Nanobody mutations against a Nocardia SnoaL-like protein

The target, a SnoaL-like domain-containing protein from Nocardia: MPVAAADTSPMTTSTLPQQTTDSPVDQAFLAALTRRDFPAMTACLSPDVRLRGLIPPGPFDATGAEPVIDRFRGWFGGPDTFAVVDSGREHRGGKLALHWLVRMVPAHDPGAARIAEQRVFLTVDHDRITSIDLLCSGWQPAV

The starting nanobody, numbered sequentially rather than by an antibody scheme: QVQLVESGGGLVQPGRSLRLSCAASGYTLDGFYAAWYRQAPGKQRELVASIDYEGFTDYADSVKGRFTISRDNGKNTVYLQMNSLKPEDTAVYYCNVNGKKYWGQGTQVTVSS

Computed backbone of the complex, before any changes:
Amino acid sequence: MPVAAADTSPMTTSTLPQQTTDSPVDQAFLAALTRRDFPAMTACLSPDVRLRGLIPPGPFDATGAEPVIDRFRGWFGGPDTFAVVDSGREHRGGKLALHWLVRMVPAHDPGAARIAEQRVFLTVDHDRITSIDLLCSGWQPAV
Amino acid sequence: QVQLVESGGGLVQPGRSLRLSCAASGYTLDGFYAAWYRQAPGKQRELVASIDYEGFTDYADSVKGRFTISRDNGKNTVYLQMNSLKPEDTAVYYCNVNGKKYWGQGTQVTVSS
Repeated sequence: MPVAAADTSPMTTSTLPQQTTDSPVDQAFLAALTRRDFPAMTACLSPDVRLRGLIPPGPFDATGAEPVIDRFRGWFGGPDTFAVVDSGREHRGGKLALHWLVRMVPAHDPGAARIAEQRVFLTVDHDRITSIDLLCSGWQPAV
Repeated sequence: QVQLVESGGGLVQPGRSLRLSCAASGYTLDGFYAAWYRQAPGKQRELVASIDYEGFTDYADSVKGRFTISRDNGKNTVYLQMNSLKPEDTAVYYCNVNGKKYWGQGTQVTVSS
């Protein structure tokens, strides 16, 4: 059964700006990524944040806010048209998870669009992200 | 401190070839986007070629089939092989990495008889 429209009910009180169990910094990070606002993404990170990633070429890591954001800028900051076409967040027991599906269209070949999904697990302390564990699908052709 | 040093430019006759190099220090090119741009006098800087994280390349229509971008991760260097050069390829060529954050100082390419 598909989810009924009634399940979008106002029983989840939307008048509150934030839930006490949600971290605003994960929402800010996702929003900044969607705009490719790398300075705003940097502002979400502790100075000694750790990134550990597993991507199709193999594992990598980075430590520090600037080296971590250099990864995202290196992946998404080029001249290709960029869009986050789907995303989500989940909170479970002090761990936060985000995912996003990115679509990139080459500047000179619109028929060569490609997509990648990334999933991250975050830890947060004092409204700063302190660790990111990242999985990436790699680039796939867009259908 | 990130530095990009372009080399390989010069004056050549039409139909000849040049290979530009962009050596990076303080930034690891392996697994990241890199690009070559060019700017002719009085014109806007334009994207010439790019190579992404997984090696996918893109080229401006005016250079397709003549120019090839490549990356040598062992030497931390991005190349632009420019074949069959034309006078309209005359420009300052710039290496760019990490989105639009890091740029070299440029290398002049002049194609003239």

Every structure and outcome here is a model's prediction, untested at the bench.

1. The starting nanobody is our reference, and this mutant has isoleucine in place of Glu54 and histidine in place of Asp58. In CDR2, Glu54 hydrogen-bonds to the target's Trp139 backbone, and Asp58 to its Ala107–His108 loop. Computationally, the mutant binds far worse than the reference. No reliable pose emerges, perhaps because both polar anchors change.

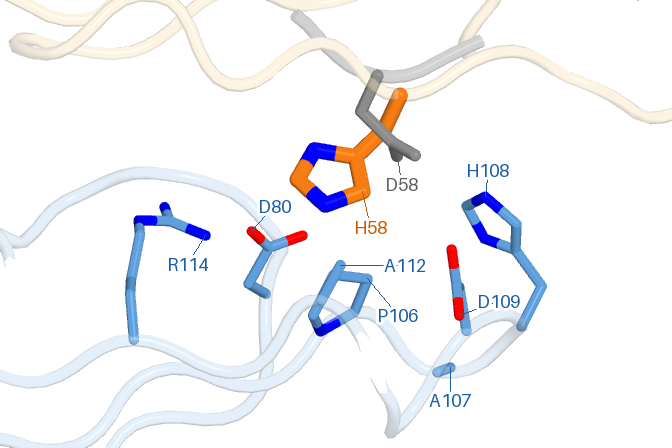
Histidine replaces Asp58 near the target's Ala107 and His108, with the old side chain gray, the new orange and target residues blue. In every panel, a dashed line is a polar contact in that particular model; the text goes by what most predictions agree on, which may be fewer bonds.

2. Next come asparagine in place of Asp58 and aspartate in place of CDR3's Lys101, which salt-bridges the target's Glu66 and Asp70. If tested, this mutant should come out behind the reference. Its placement is uncertain, but uncharged asparagine may accept the target loop's hydrogen bonds less well.

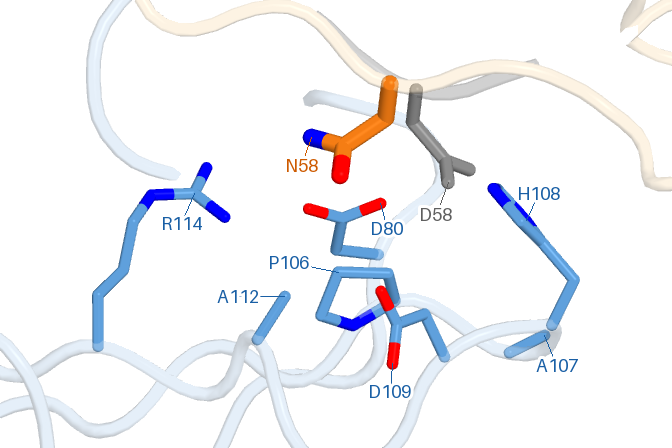
Asparagine replaces Asp58 near the target's Pro106, Ala107 and His108.

3. Tyr53 rests against the target's Pro57, Trp75 and Trp139, while Gly99 grazes its Arg73, Gly77 and Gly78. With isoleucine in place of Tyr53 and valine in place of Gly99, predicted binding weakens sharply. The model finds no convincing fit; lost aromatic contact or crowding at 99 could be responsible.

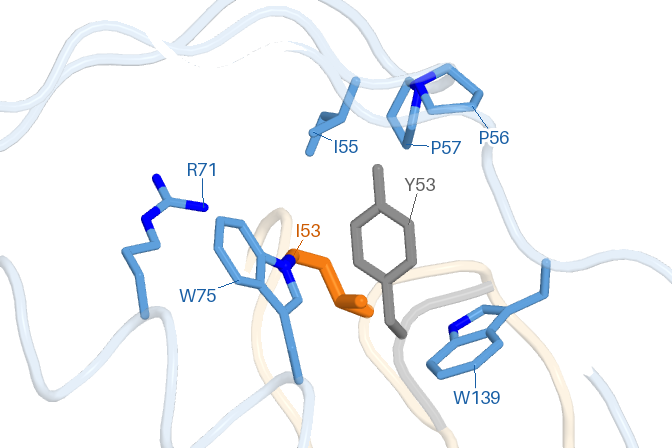
Isoleucine replaces Tyr53 near the target's Pro57, Trp75 and Trp139.

4. This mutant has glutamate in place of Phe56, which lies against the target's Arg114, and serine in place of Gly99. Engagement with the target will likely be badly impaired. The pose is unresolved, but a third acid beside the binder's Glu54 and Asp58 may be unwelcome, as may any side chain at 99.

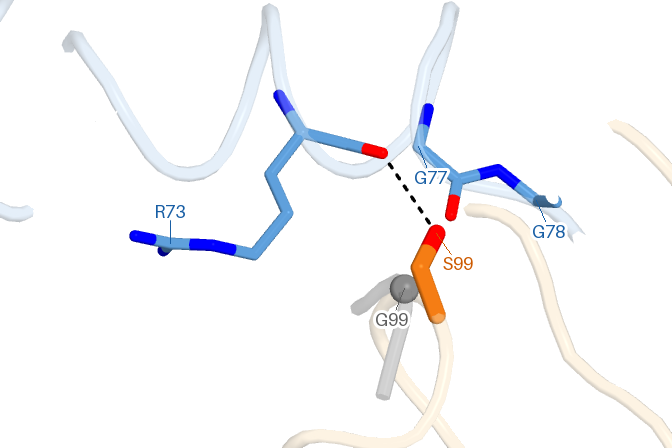
Serine replaces Gly99 near the target's Arg73, Gly77 and Gly78.

5. Asp52 salt-bridges the target's Arg114, which Phe56 also touches. Computationally, the binder with asparagine in place of Asp52 and arginine in place of Phe56 binds better and becomes the reference. Asn52 only brushes Arg114, and the binder's Glu54 takes over the bridge, leaving Trp139. Arg56 lies against Arg114 and hydrogen-bonds to the target's Ala112 backbone, which may offset the like charges.

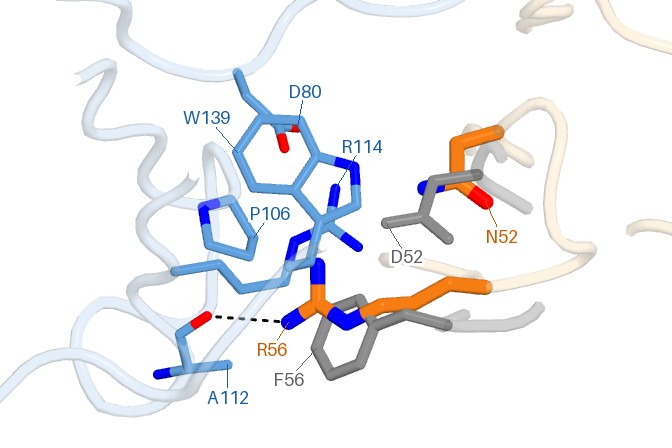
Arginine replaces Phe56 and asparagine replaces Asp52 near the target's Ala112 and Arg114.

6. Now we have serine in place of CDR1's Tyr33, which covers the target's Gly78 and Pro79, and glutamate in place of Arg56. If tested, this mutant should fall far behind the reference. There is no dependable pose, but glutamate at 56 has appeared in a large loss before, making it the likelier cause.

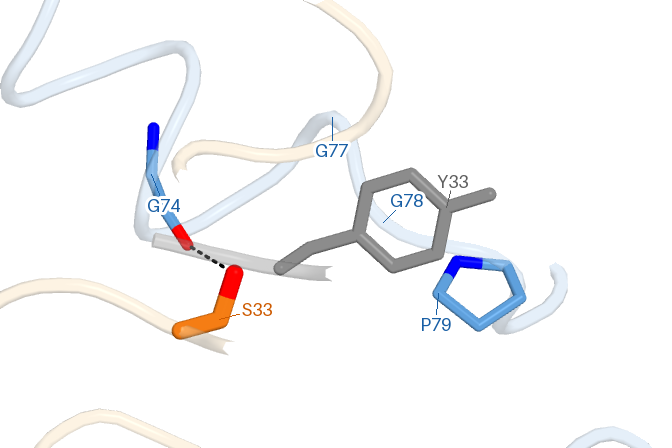
Serine replaces Tyr33 near the target's Gly78 and Pro79.

7. Phe32 sits against Asp70 and Gly74 on a target helix, and Arg56 reaches the target's Ala112. With leucine in place of both Phe32 and Arg56, modelled binding weakens. Leu32 keeps only Gly74, and Leu56 touches Arg114 without the Ala112 hydrogen bond. New contacts elsewhere with the target's Gly74 and Trp139 apparently fail to compensate.

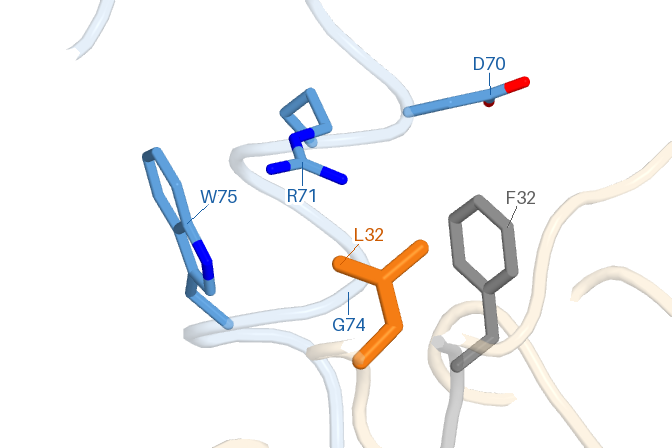
Leucine replaces Phe32 near the target's Asp70 and Gly74.

8. Tyr27 skims the target's Asp70, and Tyr59's backbone hydrogen-bonds to its His108. If the binder takes on isoleucine in place of Tyr27 and tryptophan in place of Tyr59, engagement will likely be severely impaired. No clear pose results, and those modest contacts do not explain the loss.

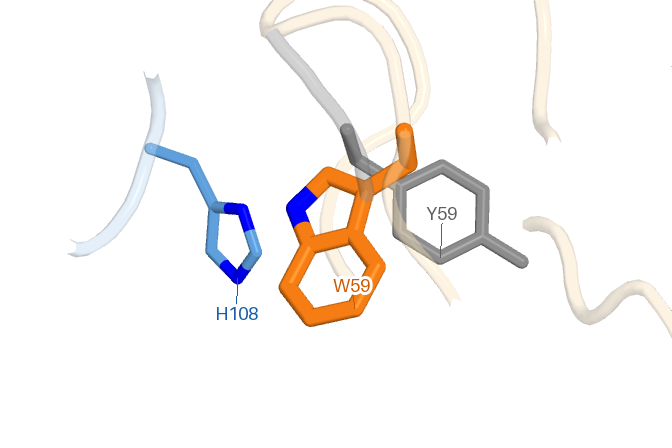
Tryptophan replaces Tyr59 near the target's His108.

9. Here we have glycine in place of Asp58 and arginine in place of Tyr59, both partners of the target's His108. Computationally, this mutant binds less well than the reference. The pose shifts: Arg59 keeps the backbone hydrogen bond, but Gly58 scarcely reaches His108, and the binder's Leu47 loses it too. Removing the carboxylate probably loosens this region.

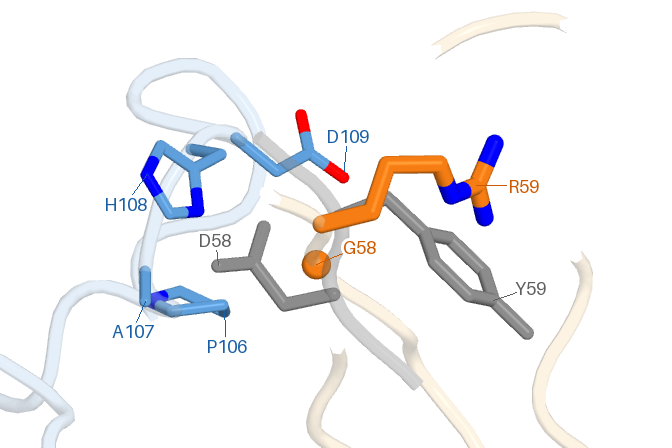
Glycine replaces Asp58 and arginine replaces Tyr59 near the target's Pro106 and His108.

10. This mutant carries tryptophan in place of Phe32, on the target helix, and glutamate in place of Asp58, at the target's His108. If tested, it should trail the reference by a wide margin. The model cannot place it reliably. Both mutations keep the chemistry but add size, suggesting that at least one site is tight.

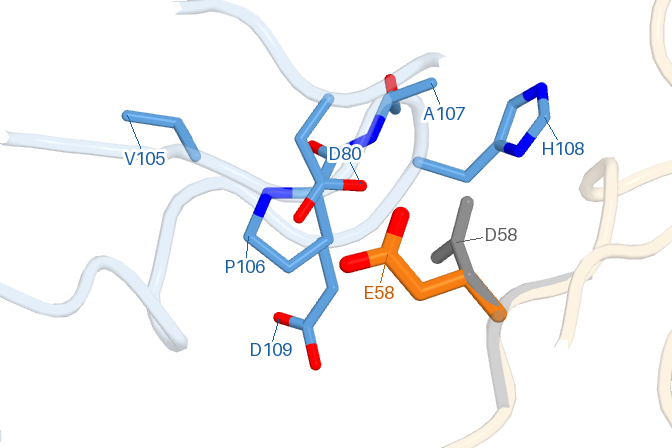
Glutamate replaces Asp58 near the target's Pro106 and His108, with the mutant overlaid on the reference's pose.

11. Tyr33 covers the target's Gly78 and Pro79, while Lys100 has no lasting partner. With histidine in place of Tyr33 and phenylalanine in place of Lys100, predicted binding drops steeply. The pose is undetermined, and the old contacts offer no clear explanation.

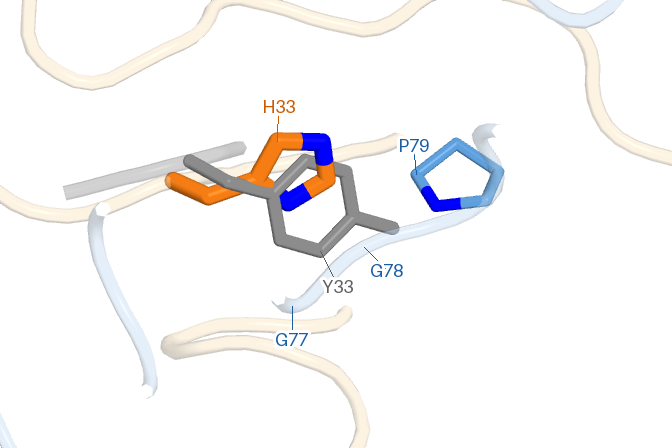
Histidine replaces Tyr33 near the target's Gly78 and Pro79.

12. Ser50 touches the target's Pro79, and Asn98 hydrogen-bonds to its Asp70 and leans on Arg73. Given arginine in place of Ser50 and tyrosine in place of Asn98, the binder will likely engage far more poorly. No trustworthy pose appears; the larger side chains may simply not fit.

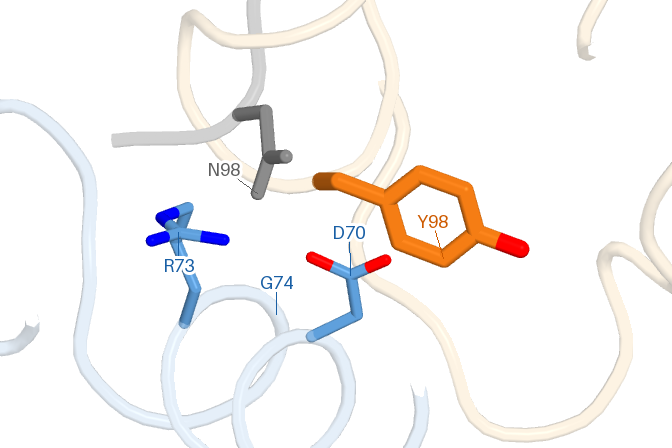
Tyrosine replaces Asn98 near the target's Asp70 and Arg73.

13. Next are tyrosine in place of Arg56, beside the target's Ala112 and Arg114, and glutamate in place of Lys101, which bridges its Glu66 and Asp70. Computationally, this mutant binds comparably to the reference, which stays. Tyr56 meets the target's Pro106 and Ala112 and hydrogen-bonds to Asp109. That may balance Glu101's lack of a steady partner and the lost Glu54–Arg114 bridge.

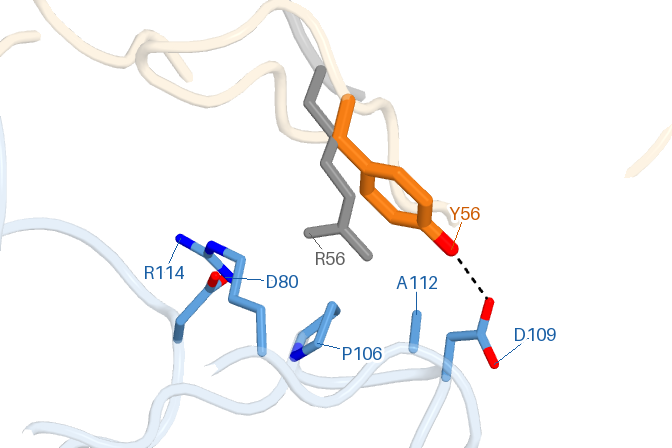
Tyrosine replaces Arg56 near the target's Pro106, Asp109 and Ala112.

14. Phe32 contacts the target helix and Tyr33 the loop after it. If glutamate in place of Phe32 and phenylalanine in place of Tyr33 are tested, the mutant should finish far behind the reference. Phe33 keeps the Gly78 and Pro79 contacts, and Glu32 salt-bridges the target's Arg71, but the binder's Tyr53 leaves Trp75. The bridge seems a poor trade for aromatic packing.

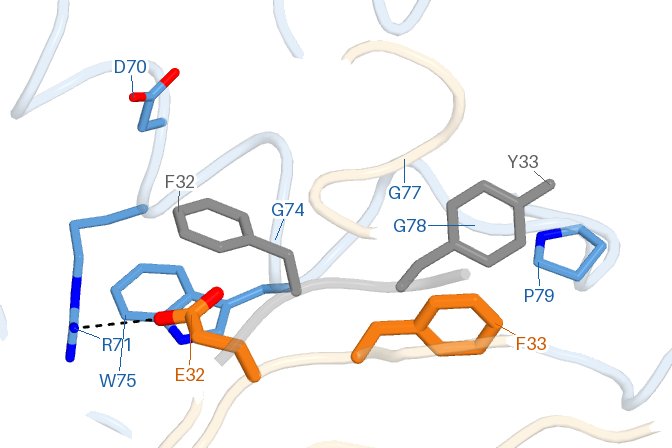
Glutamate replaces Phe32 and phenylalanine replaces Tyr33 near the target's Arg71, Gly74 and Pro79.

15. Tyr27 hardly reaches the target's Asp70, while Lys101 bridges Glu66 and Asp70 but sits near the positive Arg73. With lysine in place of Tyr27 and aspartate in place of Lys101, predicted binding improves, giving a new reference. Lys27 bridges Asp70 and Asp101 bridges Arg73, so the charges seem better matched. Asp101 also appeared in mutant 2, which adds suspicion to Asn58 there.

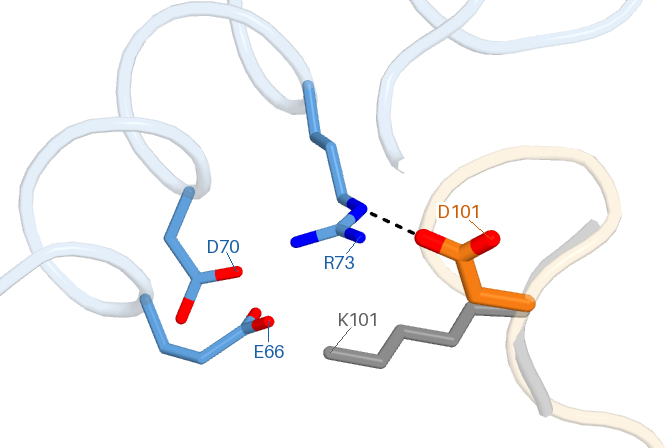
Aspartate replaces Lys101 near the target's Glu66, Asp70 and Arg73.

16. Tyr33 now spans the target's Gly77 to Asp80, hydrogen-bonding to the latter, and Tyr59 just brushes its His108. If the binder takes on serine in place of Tyr33 and histidine in place of Tyr59, engagement will likely be enhanced, and both mutations are kept. The new residues touch the target only lightly, and the binder's Glu54 and Asp101 lose their salt bridges, so contacts do not explain the gain.

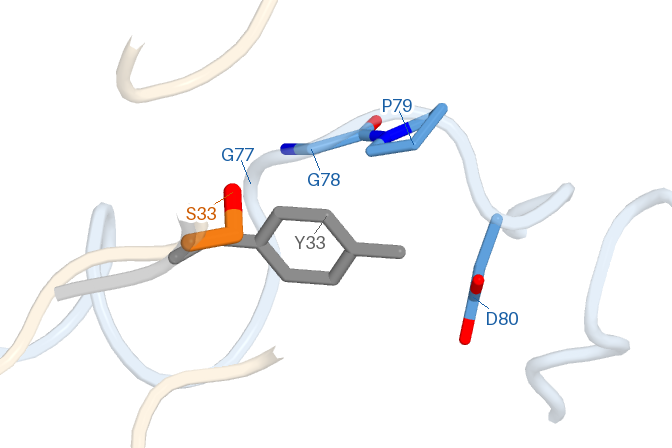
Serine replaces Tyr33 near the target's Gly77, Gly78, Pro79 and Asp80.

Mutant 16 is the best overall, with a confidently modelled interface and far better predicted binding than the start. It carries Lys27, Ser33, Asn52, Arg56, His59 and Asp101: QVQLVESGGGLVQPGRSLRLSCAASGKTLDGFSAAWYRQAPGKQRELVASINYEGRTDHADSVKGRFTISRDNGKNTVYLQMNSLKPEDTAVYYCNVNGKDYWGQGTQVTVSS

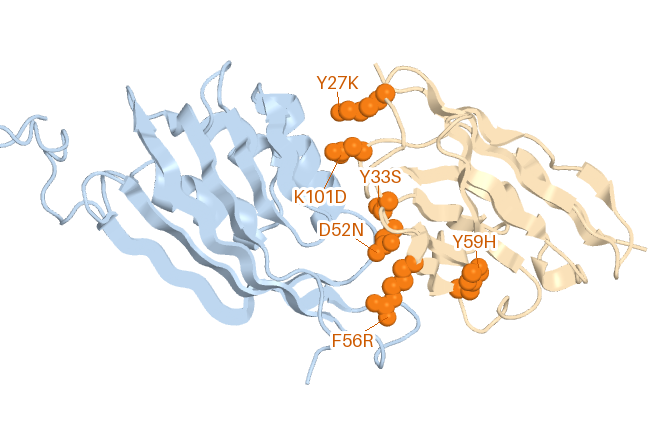
The final complex shows the target in pale blue, the binder in pale orange and the mutated side chains as orange spheres.

So what does this target want? Mutations came in pairs, so individual preferences are inferences. The predictions favor aspartate at binder position 58, hydrogen-bonded to the target's Ala107–His108 loop; every mutant that changed it fared worse. The binder's Leu47 and Ala60 flank His108, and a small Ser50 meets Pro79. They also favor aromatic residues along the target helix, with Phe32 against Asp70 and Arg73, and Tyr53 against Gly74 and Trp75 while hydrogen-bonding to Trp139.

Around that core, the predictions favor lysine at binder position 27 facing the target's Asp70, together with aspartate at 101. Arginine or tyrosine suits 56, and 33 needs no ring, at least with histidine at 59. They argue against glutamate at 32 or 56, extra bulk at 50 or 98, and replacing Gly99. A new salt bridge alone is no promise of better predicted binding.